The target was an RES domain-containing protein from Lujinxingiaceae.

Target sequence: MHAFRLTDAKYASTAFDGEGARRFGGRWNHRGSAVAYTSESLALATLEQLVHVAAGIPLNNRVAIRVDIPPELPIRTILPDQLPEDWRRVDGLRALKTLGSEWLLSQESALLRVPSVIIPSEFNLLINPAHPDLERLHFHPPEPFEFDPRLLS

Starting nanobody, numbered sequentially: QVQLQESGGGLVQPGGSLRLSCAASGFTIDGFAMGWFRQAPGKEREFVAASISSVDSTNYADSVKGRFTISTDNAKNTVYLQMNSLNSGDTAVYYCAADRQDFYNEFYGKNPDYWGQGTQVTVSS

Predicted starting complex, target first:
Amino acid sequence: MHAFRLTDAKYASTAFDGEGARRFGGRWNHRGSAVAYTSESLALATLEQLVHVAAGIPLNNRVAIRVDIPPELPIRTILPDQLPEDWRRVDGLRALKTLGSEWLLSQESALLRVPSVIIPSEFNLLINPAHPDLERLHFHPPEPFEFDPRLLS
Amino acid sequence: QVQLQESGGGLVQPGGSLRLSCAASGFTIDGFAMGWFRQAPGKEREFVAASISSVDSTNYADSVKGRFTISTDNAKNTVYLQMNSLNSGDTAVYYCAADRQDFYNEFYGKNPDYWGQGTQVTVSS
Repeated sequence: MHAFRLTDAKYASTAFDGEGARRFGGRWNHRGSAVAYTSESLALATLEQLVHVAAGIPLNNRVAIRVDIPPELPIRTILPDQLPEDWRRVDGLRALKTLGSEWLLSQESALLRVPSVIIPSEFNLLINPAHPDLERLHFHPPEPFEFDPRLLS
Repeated sequence: QVQLQESGGGLVQPGGSLRLSCAASGFTIDGFAMGWFRQAPGKEREFVAASISSVDSTNYADSVKGRFTISTDNAKNTVYLQMNSLNSGDTAVYYCAADRQDFYNEFYGKNPDYWGQGTQVTVSS
């Protein structure tokens, strides 16, 4: 199994320390706990970035980082039918932050597989940087990533 | 084309309040992490507050928690910093900043992409 993180090159060396999520929180974590966010495909990672970009703002200086996950590692999966009806709306964010934060504190796995709010039948993968199994993941070198120009017009 | 214009700075007595505004043009603020930084004379610029509206998240420097509140008005494309209980340590040039959001809601506020020109806040007895 593998996952991808698509990020600004200025953050490549710290892409998996989870510090941004610790400082500011994320969709699946309250502020205070480190977690790294990845997508199960580079195509999904691309779409996740595109939905947050205002028209005309450049998405330059991106890198893609592949993570290889040994098949024997435990992965907890949350399915869409286990989530509140409003999980894709702003009103549903508290429930998601709580679920992810409880998983982080439990230490039950290094990996949590969660539905994408953009494409709910596909998954993003959360990585707990504080989990002992983190050292069993293989992080590839960052590779320059260019969006197809037709995606940015 | 991206511009951030701060206003609302000035002279205020200790214990007083000010509200800073940051009007954004060239983009809509709901697609960005928006933040405030400050720089006192002879010191490095430091983080004050940030808001990431897409995940309903705010964060504050420890020195301003409980006294400062960041907020947004998407209809006016404006970010605010309400500053209460001001003391002499709050004297600085305050800068509005914007950073592109990661889809995973990681904040890139350590090195924001865009900066305003700054507005002076002076707290003096």

All structures, and all judgments of whether binding rose, fell or held steady, were computed rather than measured.

Trial 1 introduced F32Y/D56G/D113G into the starting nanobody, the initial working design. Binder F32 lay against target I57, D56 grazed target L93 and K97, and D113 formed a salt bridge with target K10 near the like-charged D8. The mutations were predicted to impair binding severely and were discarded. No reliable pose emerged, although loss of the salt bridge may have contributed.

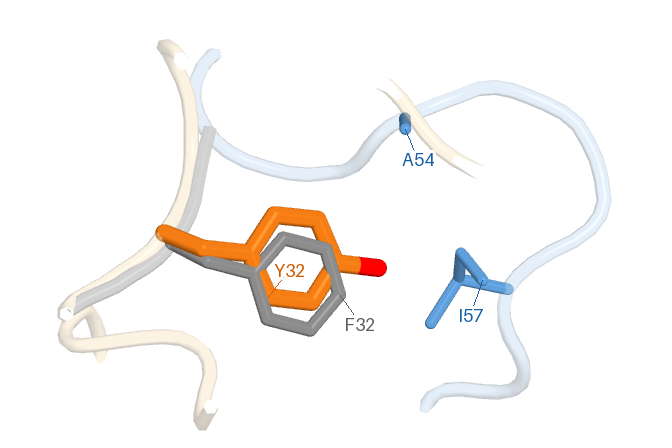
F32Y overlaid on the earlier pose near target A54 and I57, with the old side chain gray, the new one orange and target residues blue. These views use one predicted model apiece and draw its polar contacts as dashes; only those that persist from model to model count as bonds in the text.

Trial 2 tested T58I/D102E/Y114I. The backbone of T58 hydrogen-bonded to target R31, while D102 lightly touched target L6, T7, Q49 and H52, and Y114 brushed target I57 and P58. The set was computed to be unfavorable and was dropped. The variant could not be placed with confidence, leaving the cause unclear.

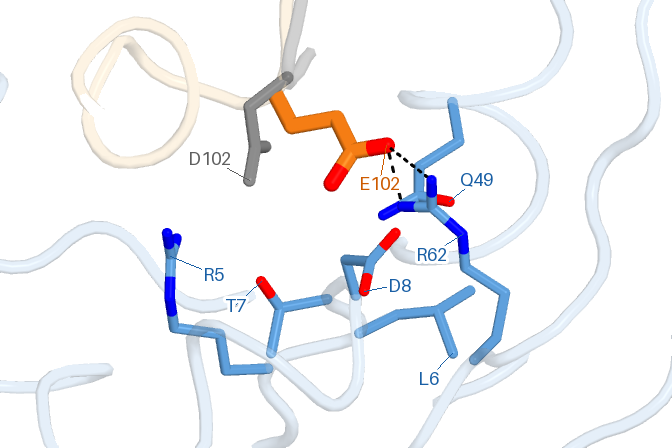
D102E near target L6, T7 and Q49.

In trial 3, Y104D/P112I replaced a tyrosine that packed against target Y37 and T38 and hydrogen-bonded to S39, along with a proline marginally touching target K10. Binding was predicted to be greatly impaired, and neither mutation was kept. No dependable pose was obtained, but a short, charged aspartate would plausibly fail to reproduce the ring's packing.

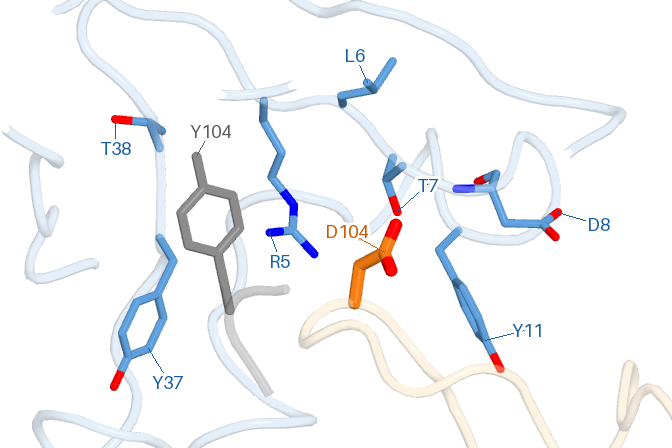
Y104D overlaid on the earlier pose near target R5, Y37 and T38.

Trial 4 made F107L/D113G, altering the phenylalanine resting on target F24 and the aspartate paired with target K10. This was computed to be highly unfavorable and was rejected. The binding geometry was again uncertain. Sharing D113G with trial 1 cast suspicion on the lost salt bridge, though neither trial isolated it.

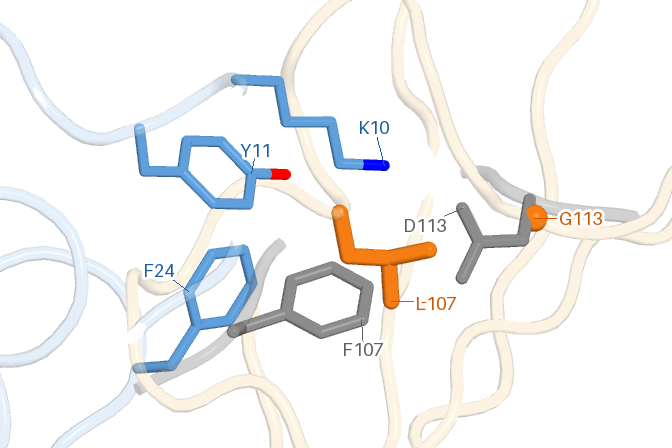
F107L/D113G overlaid on the earlier pose near target K10, Y11 and F24.

Trial 5 combined N59L/E106D/Y108H. N59 hydrogen-bonded to the target R23 backbone and touched F24, E106 formed a salt bridge with target R5, and Y108 had no stable contact. The combination was predicted to improve binding greatly and became the working design. Binder L59 packed against target R23, F24 and R31. D106 kept the bridge while adding a hydrogen bond to target T7 and packing on Y11, and H108 met target E19 and bonded through its backbone to R23. Binder Y104 also gained contact with target A45, and N105 with target A21 and Y37. Leucine probably suited the aromatic ring and aliphatic arginine stems, and the shorter acid may have seated CDR3 more closely, but the contributions were not separable.

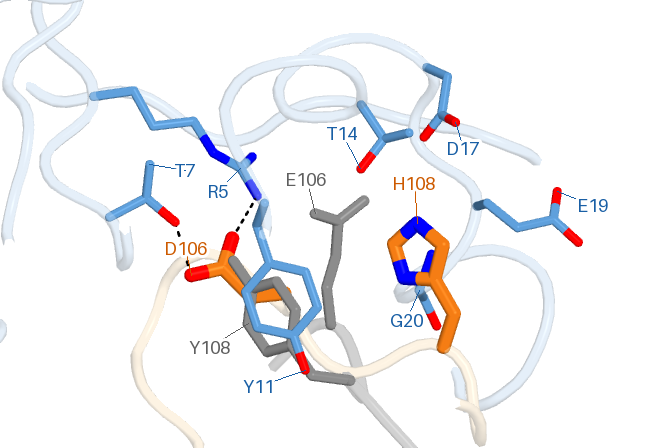
E106D/Y108H near target R5, T7, Y11 and E19, with the old binder overlaid on the new pose.

Trial 6 examined G31Y/V55I/T58I. G31 scarcely reached target H52, V55 lay on target G26 with a backbone hydrogen bond to K97, and T58 made its backbone bond to target R31. Computed to be favorable, all three mutations were carried forward. Binder Y31 now packed on target H52, while both isoleucines preserved the earlier contacts. The added aromatic surface offered one likely explanation.

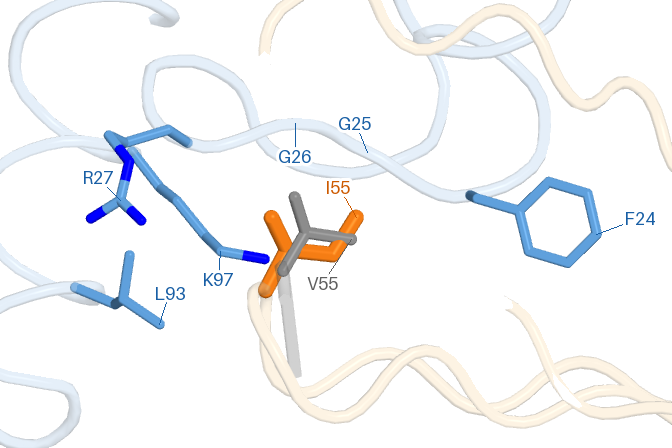
V55I near target G26, R27 and K97.

Trial 7 applied Y31G/D102I/H108Y. Y31 rested on target H52, D102 now hydrogen-bonded to target Q49, and H108 packed on target E19 and G20, with hydrogen bonds to G20 and R23. A large impairment of binding was predicted, and the working design stood. G31 only grazed target H52, I102 had no steady partner, and Y108 lost target G20. Packing of binder F103 on target W28 and Y104 on target E48 also disappeared. Removing the ring at 31 and placing a hydrocarbon in a polar site at 102 may both have been costly.

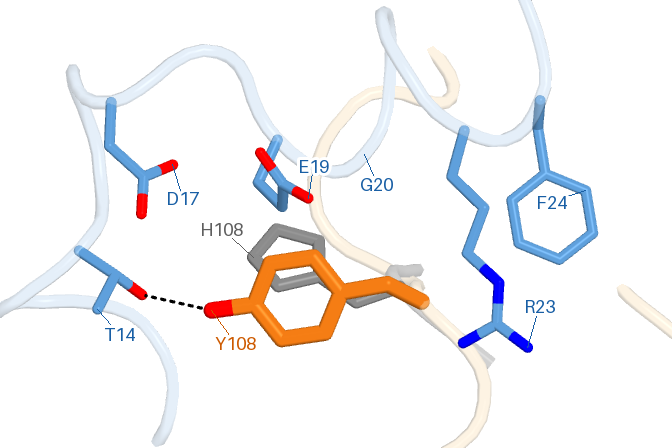
H108Y near target E19, G20 and R23.

In trial 8, L59N/D102L/H108Y changed the same D102 and H108, together with the leucine lying across target R23, F24 and R31. The variant was computed to be strongly unfavorable and was set aside. N59 hydrogen-bonded to target R23 and R31, and Y108 to target T14 and D17, but L102 made no stable contact, and binder F103 and Y104 lost some packing. The new hydrogen bonds apparently did not offset a poorer CDR3 fit.

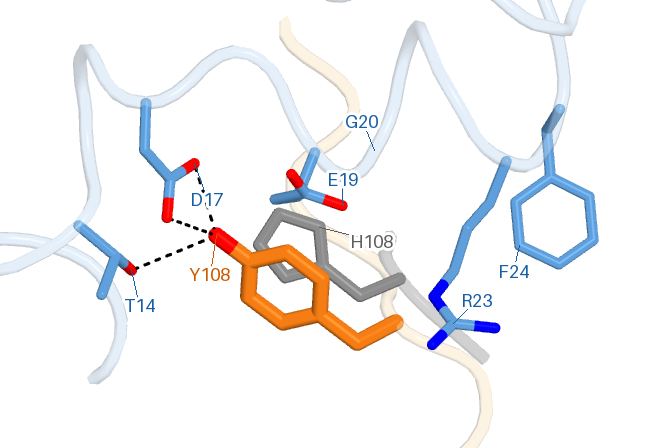
H108Y near target T14, D17, E19 and R23.

Trial 9 tested D102T/H108D, replacing the aspartate bonded to target Q49 and the histidine contacting target E19, G20 and R23. The pair was predicted to improve binding and entered the working design. T102 only skimmed target Q49 and H52, D108 retained target E19 and the backbone bond to R23, and F103 lost target W28. These contacts did not explain the gain.

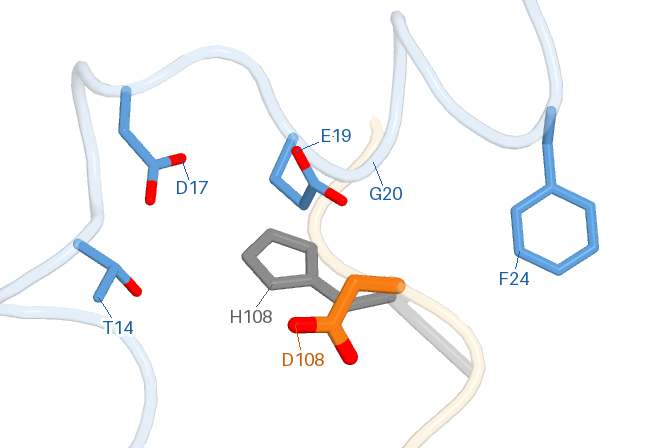
H108D near target D17, E19 and G20.

Trial 10, F27I/F103S/F107L, exchanged three phenylalanines. F27 packed on target I57, F103 on target Y37, E48 and N124, and F107 on target F24. The mutations were computed to be very unfavorable and were not retained. In a shifted pose, I27 hardly reached target I57, S103 hydrogen-bonded to target R5, and L107 still met target F24. Binder F47 and A50 lost F24, however, and binder L59 lost target R23. The rings probably helped collectively to hold the nanobody's orientation.

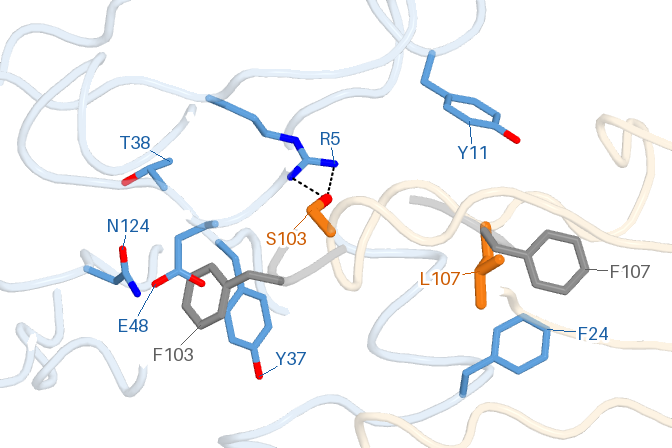
F103S/F107L near target R5, F24, Y37 and E48.

Trial 11 introduced L59N/F103G/D108R at the binder residues packing around target F24, Y37 and E19, respectively. It was predicted to impair binding, so the working design was unchanged. N59 regained its bond to the target R23 backbone, R108 added a salt bridge to target D17 and a hydrogen bond to T14, and T102 packed on target Q49. G103, however, only brushed target H52, and N105 lost target Y37. The missing ring may have outweighed the new polar contacts.

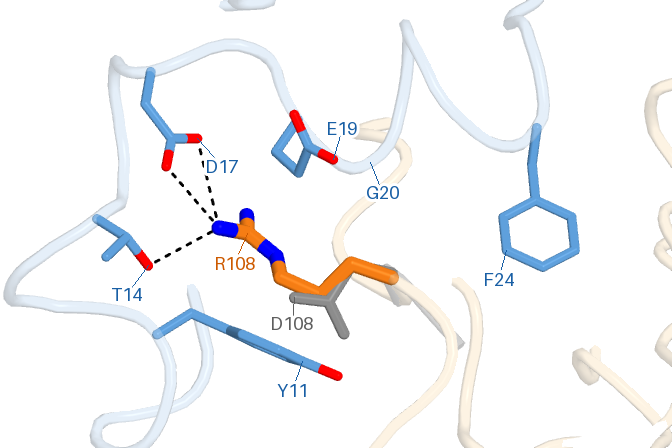
D108R near target T14, D17 and E19.

Trial 12 made I55F/F103M/D113N. I55 contacted target G26 and K97, F103 sat against target Y37, E48 and N124, and D113 paired with target K10. The set was computed to be unfavorable and was discarded. F55 additionally reached target R27, M103 kept the same partners, and N113 hydrogen-bonded to target D8 and K10. Elsewhere, binder N105 gained a bond to target G25, whereas R100, Y104 and D108 lost target P58, E48 and E19, respectively. Loss of the charge pair or methionine's flexibility could have been responsible.

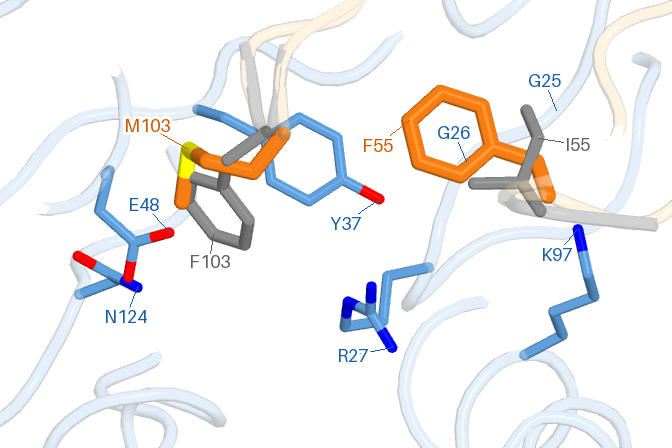
I55F/F103M near target G26, R27, Y37, E48 and N124.

Trial 13 examined D99Y/R100F/Y104K. D99 formed a salt bridge with target K10 and a hydrogen bond with Y11. R100 bonded to the target P58 backbone and packed on target L59, near the like-charged R62. Y104 engaged target R5, Y37, T38, S39, A45 and E48. Severely impaired binding was predicted, and the variant was dropped. No trustworthy pose resulted, but removing a salt bridge while putting a charge in the tyrosine's closely packed site was a plausible cause.

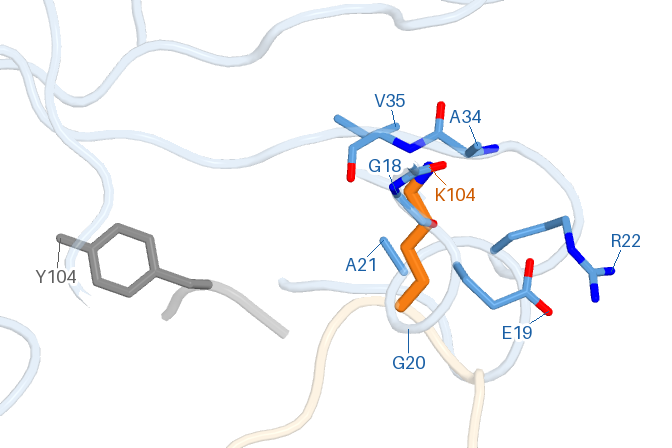
Y104K overlaid on the earlier pose, with target E19, G20, A21 and V35.

In trial 14, T102I/D106K/D108H altered the threonine near target Q49, the aspartate bridging to target R5, and the aspartate against target E19. This was computed to be highly unfavorable and was rejected. The pose was unresolved. Because H108 had been tolerated earlier, repulsion between K106 and target R5, or another hydrophobic residue at 102, seemed the likelier reason.

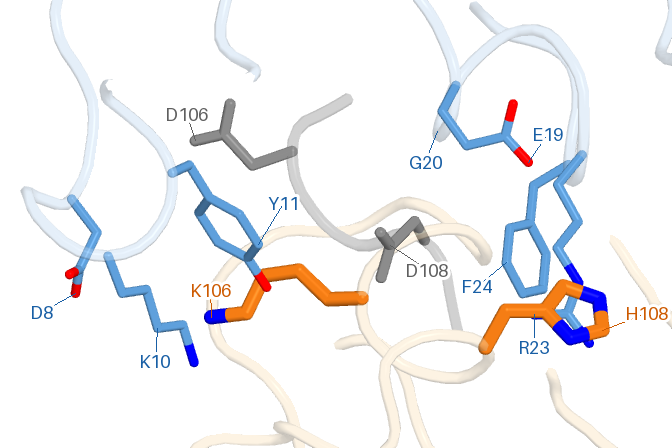
D106K/D108H overlaid on the earlier pose near target K10, Y11, E19 and R23.

Trial 15 tested Y31Q/R100T, replacing the tyrosine on target H52 and the arginine beside target P58, L59 and R62. Predicted binding was essentially unchanged, and the working design was retained. Q31 only grazed target V51 and H52, and D108 lost target E19, but T100 packed on target V53 and T102 on target H52. These contacts, with relief of the repulsion from target R62, may have balanced the losses.

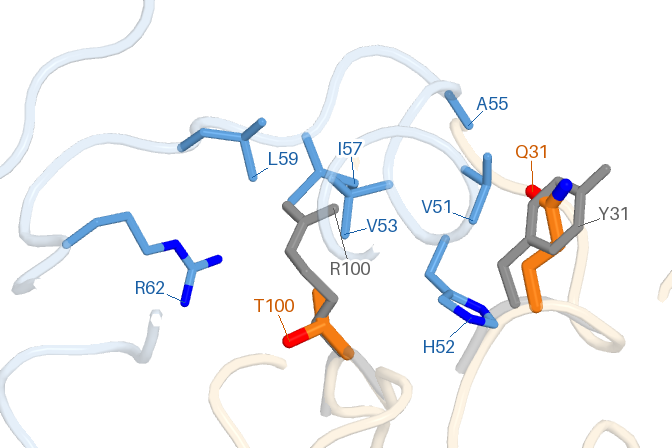
Y31Q/R100T near target H52, V53, L59 and R62.

The best design was that of trial 9, carrying G31Y/V55I/T58I/N59L/D102T/E106D/Y108D. Its interface was modelled with confidence, and its mutations were predicted to improve binding greatly over the start.

Final sequence: QVQLQESGGGLVQPGGSLRLSCAASGFTIDYFAMGWFRQAPGKEREFVAASISSIDSILYADSVKGRFTISTDNAKNTVYLQMNSLNSGDTAVYYCAADRQTFYNDFDGKNPDYWGQGTQVTVSS

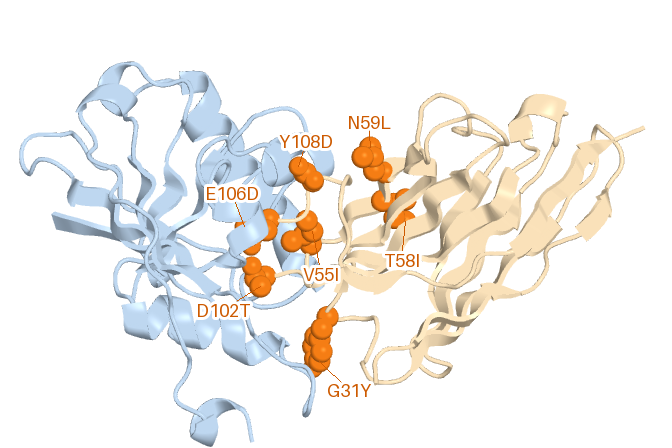
The final complex, with the target pale blue, the binder pale orange and side chains differing from the start as orange spheres.

Overall, the predictions favored a CDR3 with aromatic F103 and Y104 against target Y37 and E48, acidic D99 and D113 facing target K10, and a short acid at 106 facing target R5. They also favored hydrophobic cover of target F24 by binder F47, A50, I52, L59 and F107. Threonine at 102 with aspartate at 108 was the preferred pairing, and Y31, I55 and I58 were favorable together, although Y31 and R100 could be jointly replaced. Variants that removed the CDR3 rings, neutralized or reversed the salt-bridging acids, or placed leucine or isoleucine at 102 were predicted to bind less well, even when new hydrogen bonds formed. Since every trial combined mutations, these assignments to individual positions remained inferences.